The target was a VRR-NUC domain-containing protein.

Target sequence: MARPKKASEHQEQVTLFKWAEIQKAAHPELALLHAIPNGGHRSKVAGAKMKAEGVKRGVPDICLPVPRGEWHGLYIEMKTRTGTTSEEQRWWLAELQKRGYRVAICRSWSAARDFIVDYLKQEKDYGGNSKAA

Starting minibinder: QNYNIYVVDPNGYYLNEEEEEEEEEEEDDEETELLKLQALELDMMIMSLIDELYYAKKSGNASPEEIAALFERLYKAMEAKEEVKARLAQ

Co-folded model of the target and the binder:
């Protein structure tokens, strides 16, 4: 009997969005969960076009723009178990958190699911870290 | 003020941000190895059930009873995974 294979980062993200779709009745806010293109692995021509259109390296993979508690929304960086976080990715996560977004690095779809569900349990009143102003 | 960035590993629990991995490559005893294998098998079952549910709902071909049965299987598998996760964390 062969051991089960670990899912790729791509498959984990696909599973997360399939989960979001099947759970929209329980969590209607999941309709706003979306992936952010961040310009990984393209030819020079495709990369130049994406950069001209405003795609930036290091932006987290996933956003849920739903305020909860102190937070304006959340961002998630998806990684494999062994994947490393680039300096660009860390800079983005820090800047977003400074500006009142909840952030996480998640190494599985189920970790991301738990982060999102826990986030949505926070009160709906008043969003945001109050660092603006 | 310093911000905490949450790092969540594949076992599904939250950690404070850590740039480094302090993972000891200890030899697992037999029970720990079996629990890790069980967790991986449950992960695959859960992902398969999610996939099945996704297409069943999208196609509209599955009856409400079939969809409910799939959700029951999914939730039971998720519950089993949480129990395995808890035992591994001890």
């Amino acid at each position: 009997m062969a051991r089960p294979k670990k899912a790729s980062e791509h498959q984990e993200q696909v599973t997360l969005f399939k989960w979001a779709e099947i759970q929209k009745a329980a969590h209607p806010e999941l309709a706003l969960l979306h992936a952010i293109p961040n310009g990984g692995h393209r030819s020079k021509v495709a990369g130049a076009k994406m950069k001209a259109e405003g795609v930036k390296r290091g932006v987290p993979d996933i956003c849920l723009p739903v305020p909860r508690g102190e937070w304006h929304g959340l961002y998630i960086e998806m990684k494999t178990r062994t994947g490393t976080t680039s300096e660009e990715q860390r800079w983005w996560l820090a800047e977003l958190q400074k500006r009142g977004y909840r952030v996480a690095i998640c190494r599985s779809w189920s970790a991301a699911r738990d982060f999102i569900v826990d986030y949505l349990k926070q009160e709906k009143d008043y969003g945001g870290n109050s660092k603006a102003a | 003020q310093n911000y905490n960035i949450y790092v969540v590993d594949p076992n599904g629990y939250y950690l404070n941000e850590e740039e480094e991995e302090e993972e000891e490559e200890e030899e697992d005893d037999e029970e720990t190895e079996l629990l890790k294998l069980q967790a991986l098998e449950l992960d695959m079952m859960i992902m398969s059930l999610i996939d099945e549910l996704y297409y069943a709902k999208k196609s509209g071909n599955a009856s409400p009873e079939e969809i409910a049965a799939l959700f029951e299987r999914l939730y039971k598998a998720m519950e089993a995974k949480e129990e395995v996760k808890a035992r591994l964390a001890q």

Structures and outcomes were computed rather than measured, with each effect drawn from a comparison of predicted interfaces.

The first candidate, I50V+L74G, rendered the binder far less potent at binding in the prediction. Binder I50 had nestled among target T15, K18, W19, I22 and W109, while binder L74 only grazed target I22. The candidate could not be placed reliably. Valine may have underfilled that largely hydrophobic patch, and glycine may have loosened the binder's third helix.

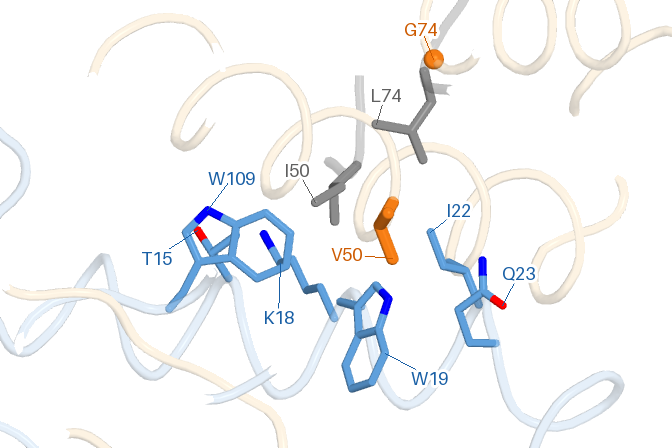
I50V+L74G laid onto the earlier pose, with old side chains gray, new ones orange, and target residues including W19, I22 and W109 blue. In every panel, a dashed line is a polar contact in that particular model; the text counts only contacts that most of the models share.

The predicted consequence of Y3E+I50W was greatly weakened binding. Binder Y3 had rested against target Q97, but no dependable pose remained after the swaps. Tryptophan was plausibly too bulky for the space isoleucine had occupied beside target W19 and W109, although its effect was not isolated.

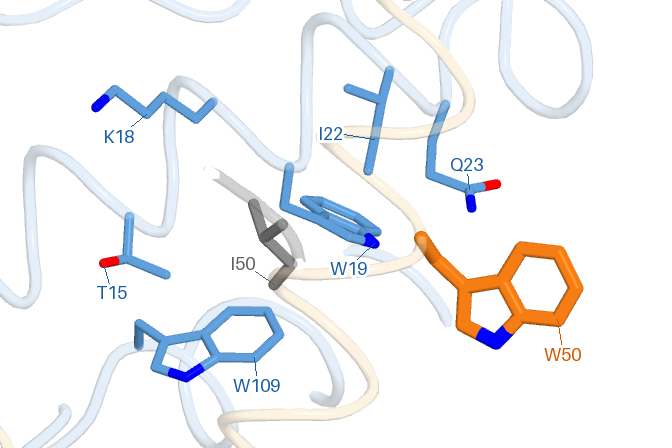
I50W laid onto the earlier pose, among target T15, K18, W19, I22 and W109.

With N4H+V8L+L53E, modelled binding deteriorated sharply relative to the running best, still the starting design. Binder V8 had formed backbone hydrogen bonds with target I105 and R107 and touched C106 and A111. Binder L53 had leaned on target I22, and binder N4 had brushed target Q97. The pose became uncertain, perhaps because leucine suits a strand less well than valine, or because glutamate put charge against a hydrophobic partner.

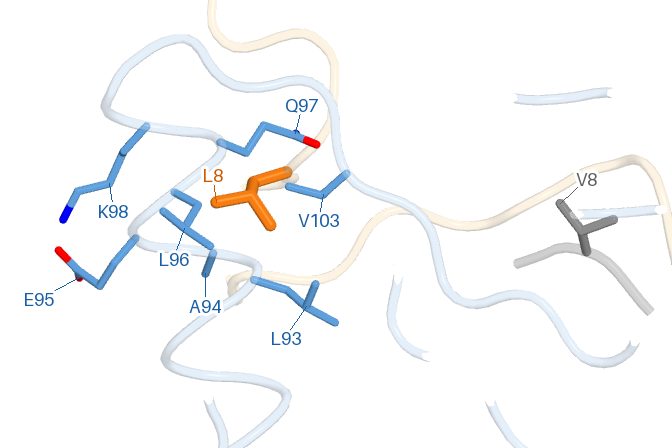
V8L laid onto the earlier pose, with target L93, A94, Q97 and V103.

When the binder took on L53I+M78E+L88I, the result was an improvement in predicted binding, and this became the running best. Binder M78 had lain against target W109, whereas E78 formed a salt bridge with target R113, a plausible source of the gain. Binder I53 kept the contact with target I22, and position 88 still had no steady partner. The pose also shifted, bringing binder N4, I5 and V8 against target R107, A111 and Q97, respectively.

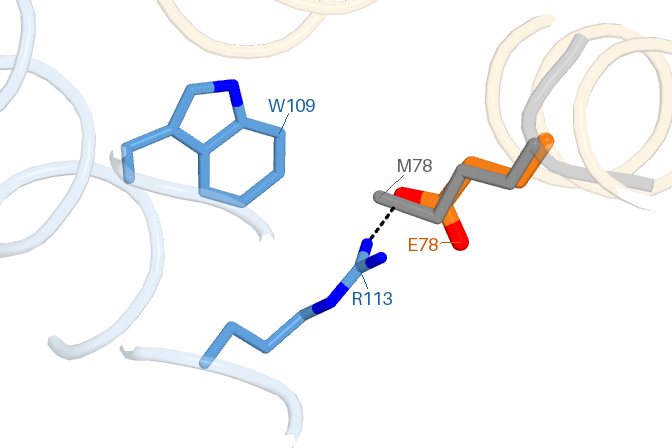
M78E beside target W109 and R113.

Against the target, Y6M+D9T+P10N made for a better predicted binder, and all three swaps were carried forward. Binder D9 and P10 had made backbone hydrogen bonds to target Q97. In a newly shifted pose, binder T9 met target R107, and binder N10 hydrogen-bonded to target S108 and S110. Binder M6 retained the backbone pairing with target I105. Asparagine's amide suits serine hydroxyls, which may have helped.

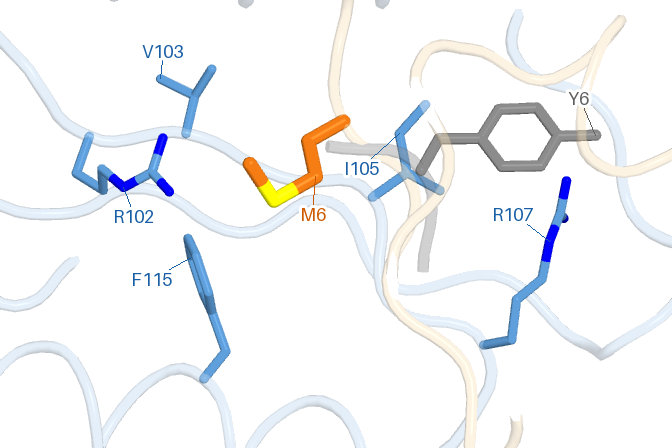
Y6M with target R102, V103, I105, R107 and F115.

Once Q1E+N10H+E78K was introduced, the computed verdict for binding was severe impairment, with no trustworthy pose. Binder Q1 had scarcely reached target E87, so the other swaps seemed likelier causes. Histidine may have fitted poorly where binder N10 had bonded to target S108 and S110, and lysine reversed the charge that had paired with target R113.

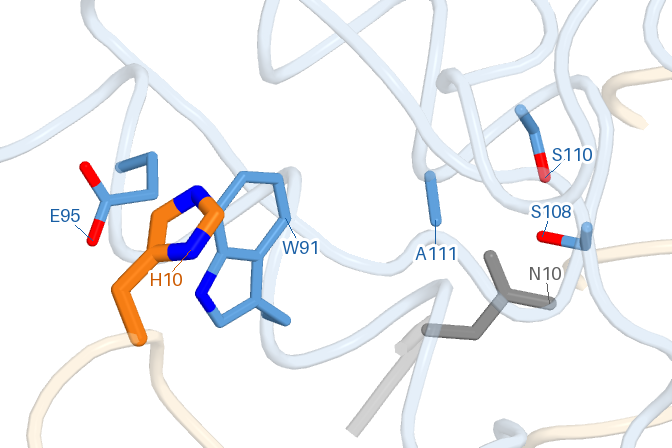
N10H laid onto the earlier pose, with target S108, S110 and A111.

I46P+D51H+E78D rendered the binder much less potent in modelled binding. Binder I46 had sat against target W109, which proline hardly reached. At binder position 51, a salt bridge to target K18 became a hydrogen bond, while binder D78 still paired with target R113. Proline lacks the backbone hydrogen-bond donor that a helix relies on, so it may also have distorted the binder's second helix.

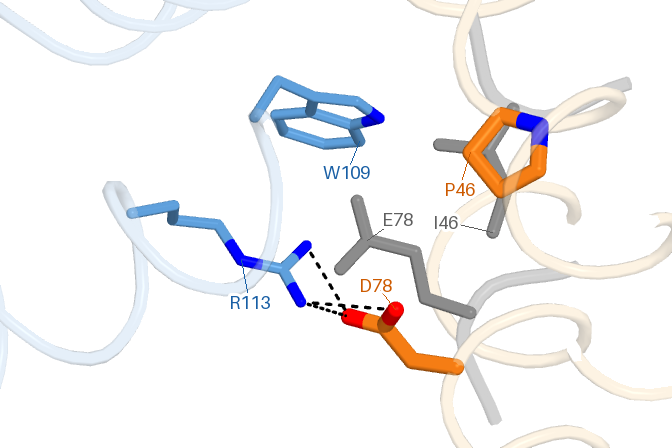
I46P+E78D beside target W109 and R113.

The expected consequence of E17R+E41R+Y54A was much weaker binding. Binder E17 had hydrogen-bonded to target T85 and formed a salt bridge with target R107; arginine instead set two positive charges together. Binder Y54 had covered target K18, E21 and I22, but alanine only skimmed I22. Binder position 41 still touched target P4. Repulsion and lost aromatic packing probably both contributed.

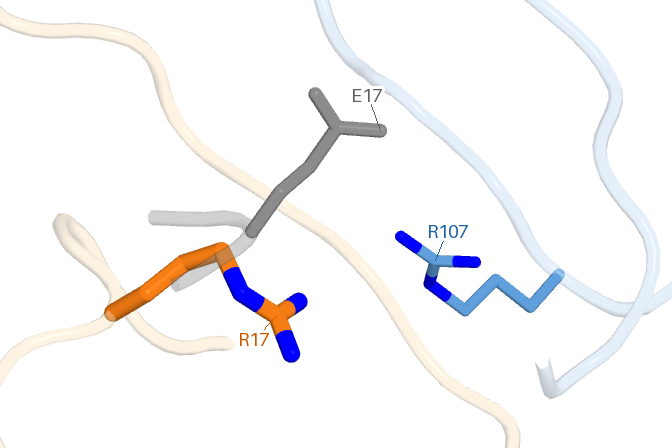
E17R near target R107, with the old binder laid onto the new pose.

For Y3H+Y13M+D43V, predicted binding deteriorated steeply relative to the running best. Binder Y3 had lain across target R90, W91 and A94, while binder Y13 and D43 had hydrogen-bonded to target D118 and W109, respectively. None of the replacements held a steady contact. These losses apparently outweighed any relief from removing a negative charge near target E12.

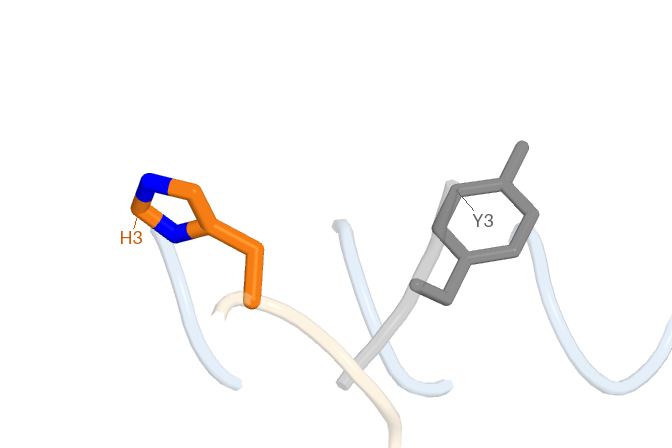
Y3H with the old binder laid onto the new pose and no target residue near enough to draw.

When the binder took on L40I+I50L+Y55I, the result was a large loss of predicted binding, and its placement became unreliable. Binder L40 had touched target P4 and K6, and binder Y55 had flanked target K18. Leucine may have been the wrong shape for the patch around target W19 and W109. That fitted the earlier swaps of binder I50, though none was tried alone.

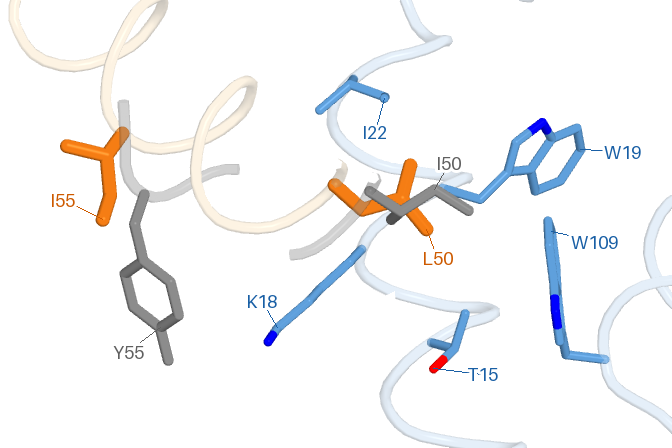
I50L+Y55I among target T15, K18, W19, I22 and W109.

Against the target, L40I+E78D made for an essentially unchanged binder in the prediction, and was not adopted. Binder I40 gave up the contacts with target P4 and K6, while the shorter D78 kept the salt bridge to target R113. The lost contacts seemed dispensable, although a new salt bridge between binder K85 and target D114 may have compensated.

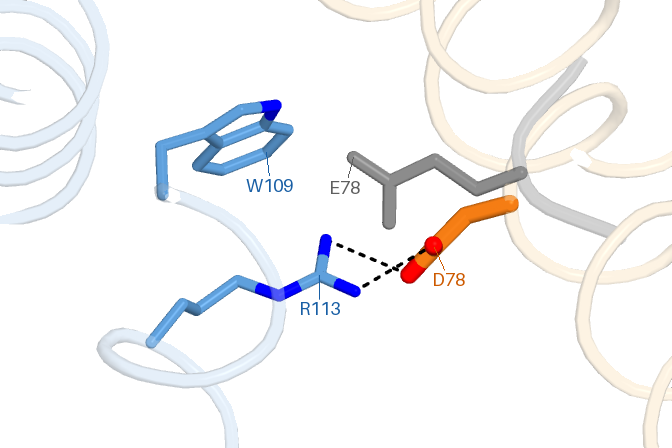
E78D beside target W109 and R113.

With I5N+D43Y+Y54R introduced, the modelled verdict for binding was heavy impairment, and no convincing pose emerged. Binder I5 had fitted against target L93, A94, V103 and I105, a nonpolar surface that presumably suited asparagine poorly. The candidate also replaced binder D43, which had hydrogen-bonded to target W109, and binder Y54, which had spanned target K18, E21 and I22.

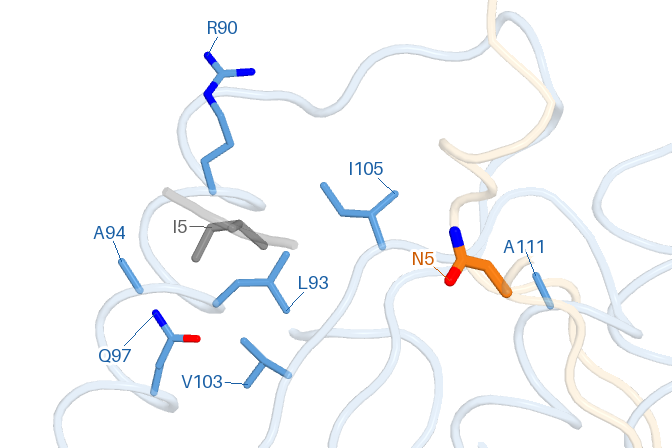
I5N laid onto the earlier pose, near target L93, A94, V103 and I105.

M47K+K81F rendered the binder more potent in predicted binding, and the candidate became the running best. Binder M47 had touched target A7, T15 and W109. Lysine kept the W109 contact and added a salt bridge to target E12, a pairing that suited its long chain and charged tip. Binder F81 rested on target S110, where K81 had made a hydrogen bond, and binder E82 gained a salt bridge to target R113. Either swap could have contributed.

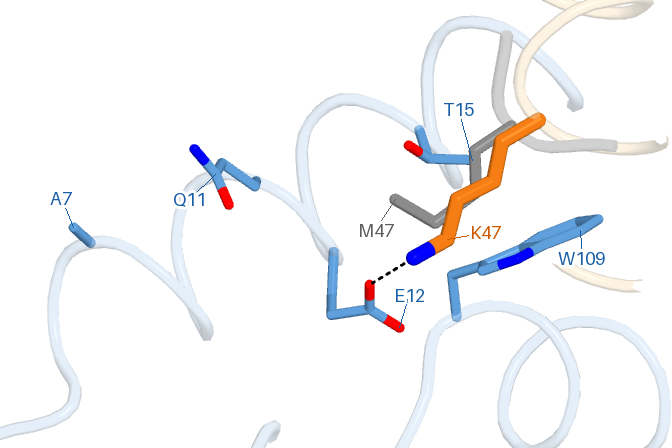
M47K among target A7, Q11, E12, T15 and W109.

The computed consequence of Y3E+I46L+K47D was weakened binding. Binder D47 touched target T15 but lost the salt bridge to target E12 and the contact with W109, making charge reversal the likeliest cause. Binder L46 still met target W109, and binder position 3 exchanged target R90 for K98 while staying against A94.

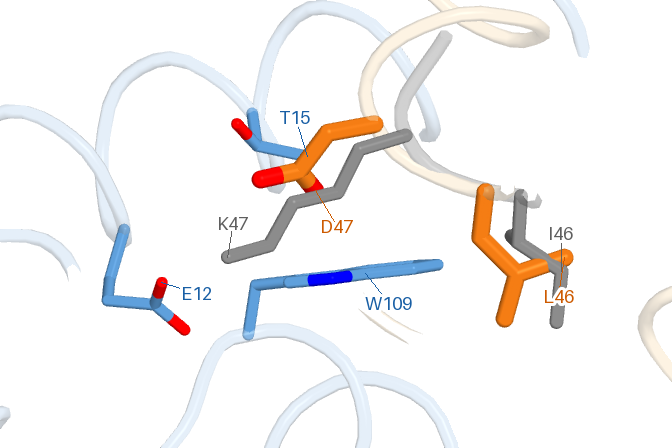
I46L+K47D beside target E12, T15 and W109.

With K47R+F81M+E82D, predicted binding persisted nearly unchanged, so the running best stood. Binder R47 preserved the salt bridge to target E12, suggesting that either positive side chain could serve. Binder M81 and D82 no longer held the contacts with target S110 and R113, apparently at little net cost.

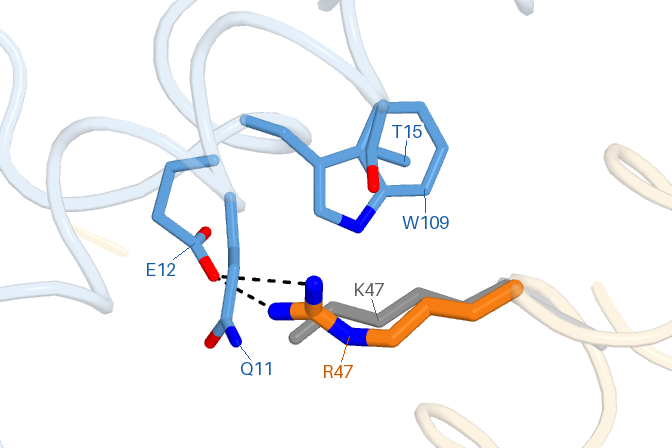
K47R beside target Q11, E12, T15 and W109.

When the binder took on Q1Y+Y3E+I53V, the result was no appreciable change in predicted binding, and the swaps were not kept. Binder position 1 had no steady partner before or after. Binder Y3 had rested on target R90 and A94, whereas E3 merely brushed R90. Binder V53 still reached target I22, so a smaller hydrophobic side chain seemed sufficient.

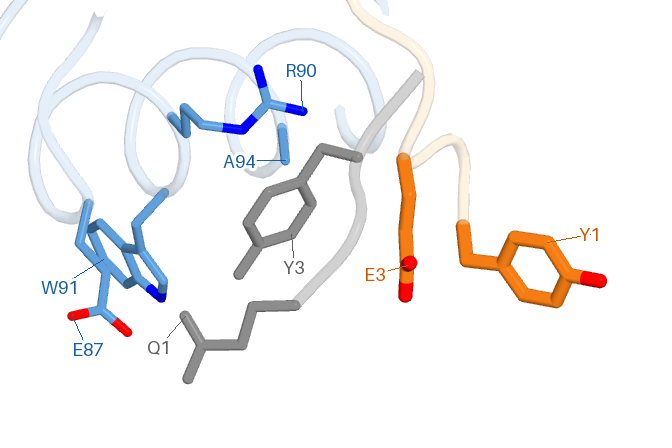
Q1Y+Y3E with target E87, R90, W91 and A94.

The best design overall carried Y6M+D9T+P10N+M47K+L53I+M78E+K81F+L88I. It was predicted to bind far better than the start, with a confidently modelled interface.

Final sequence: QNYNIMVVTNNGYYLNEEEEEEEEEEEDDEETELLKLQALELDMMIKSLIDEIYYAKKSGNASPEEIAALFERLYKAEEAFEEVKARIAQ

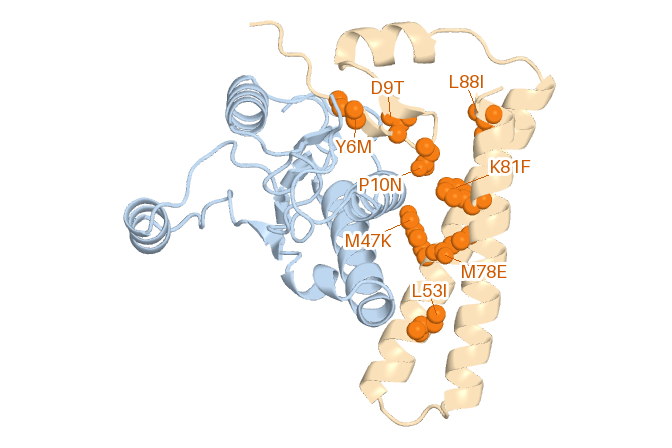
The whole final complex, with the target pale blue, the binder pale orange and side chains that differ from the start as orange spheres.

The predictions favored a binder that held two parts of the target. In one, binder M6 and V8 paired through their backbones with the target's I105–R107 stretch. This was supported by hydrophobic binder I5 against target L93 and V103, polar binder N10 at target S108 and S110, and acidic binder E17 at target R107. In the other, the binder's second helix laid I46, I50, I53 and aromatic Y54 over target K18, W19, I22 and W109. Around that patch, the predictions favored complementary charges: lysine or arginine at binder position 47 for target E12, an acid at binder position 78 for target R113, and binder D51 for target K18.

They disfavored candidates that reversed charges at binder positions 17, 47 or 78, replaced binder I50 or V8, made hydrophobic contacts polar, removed the hydrogen bonds of binder Y13 and D43, or put proline or glycine into the contacting helices. Because the swaps always came in groups, each preference for a single position remained an inference.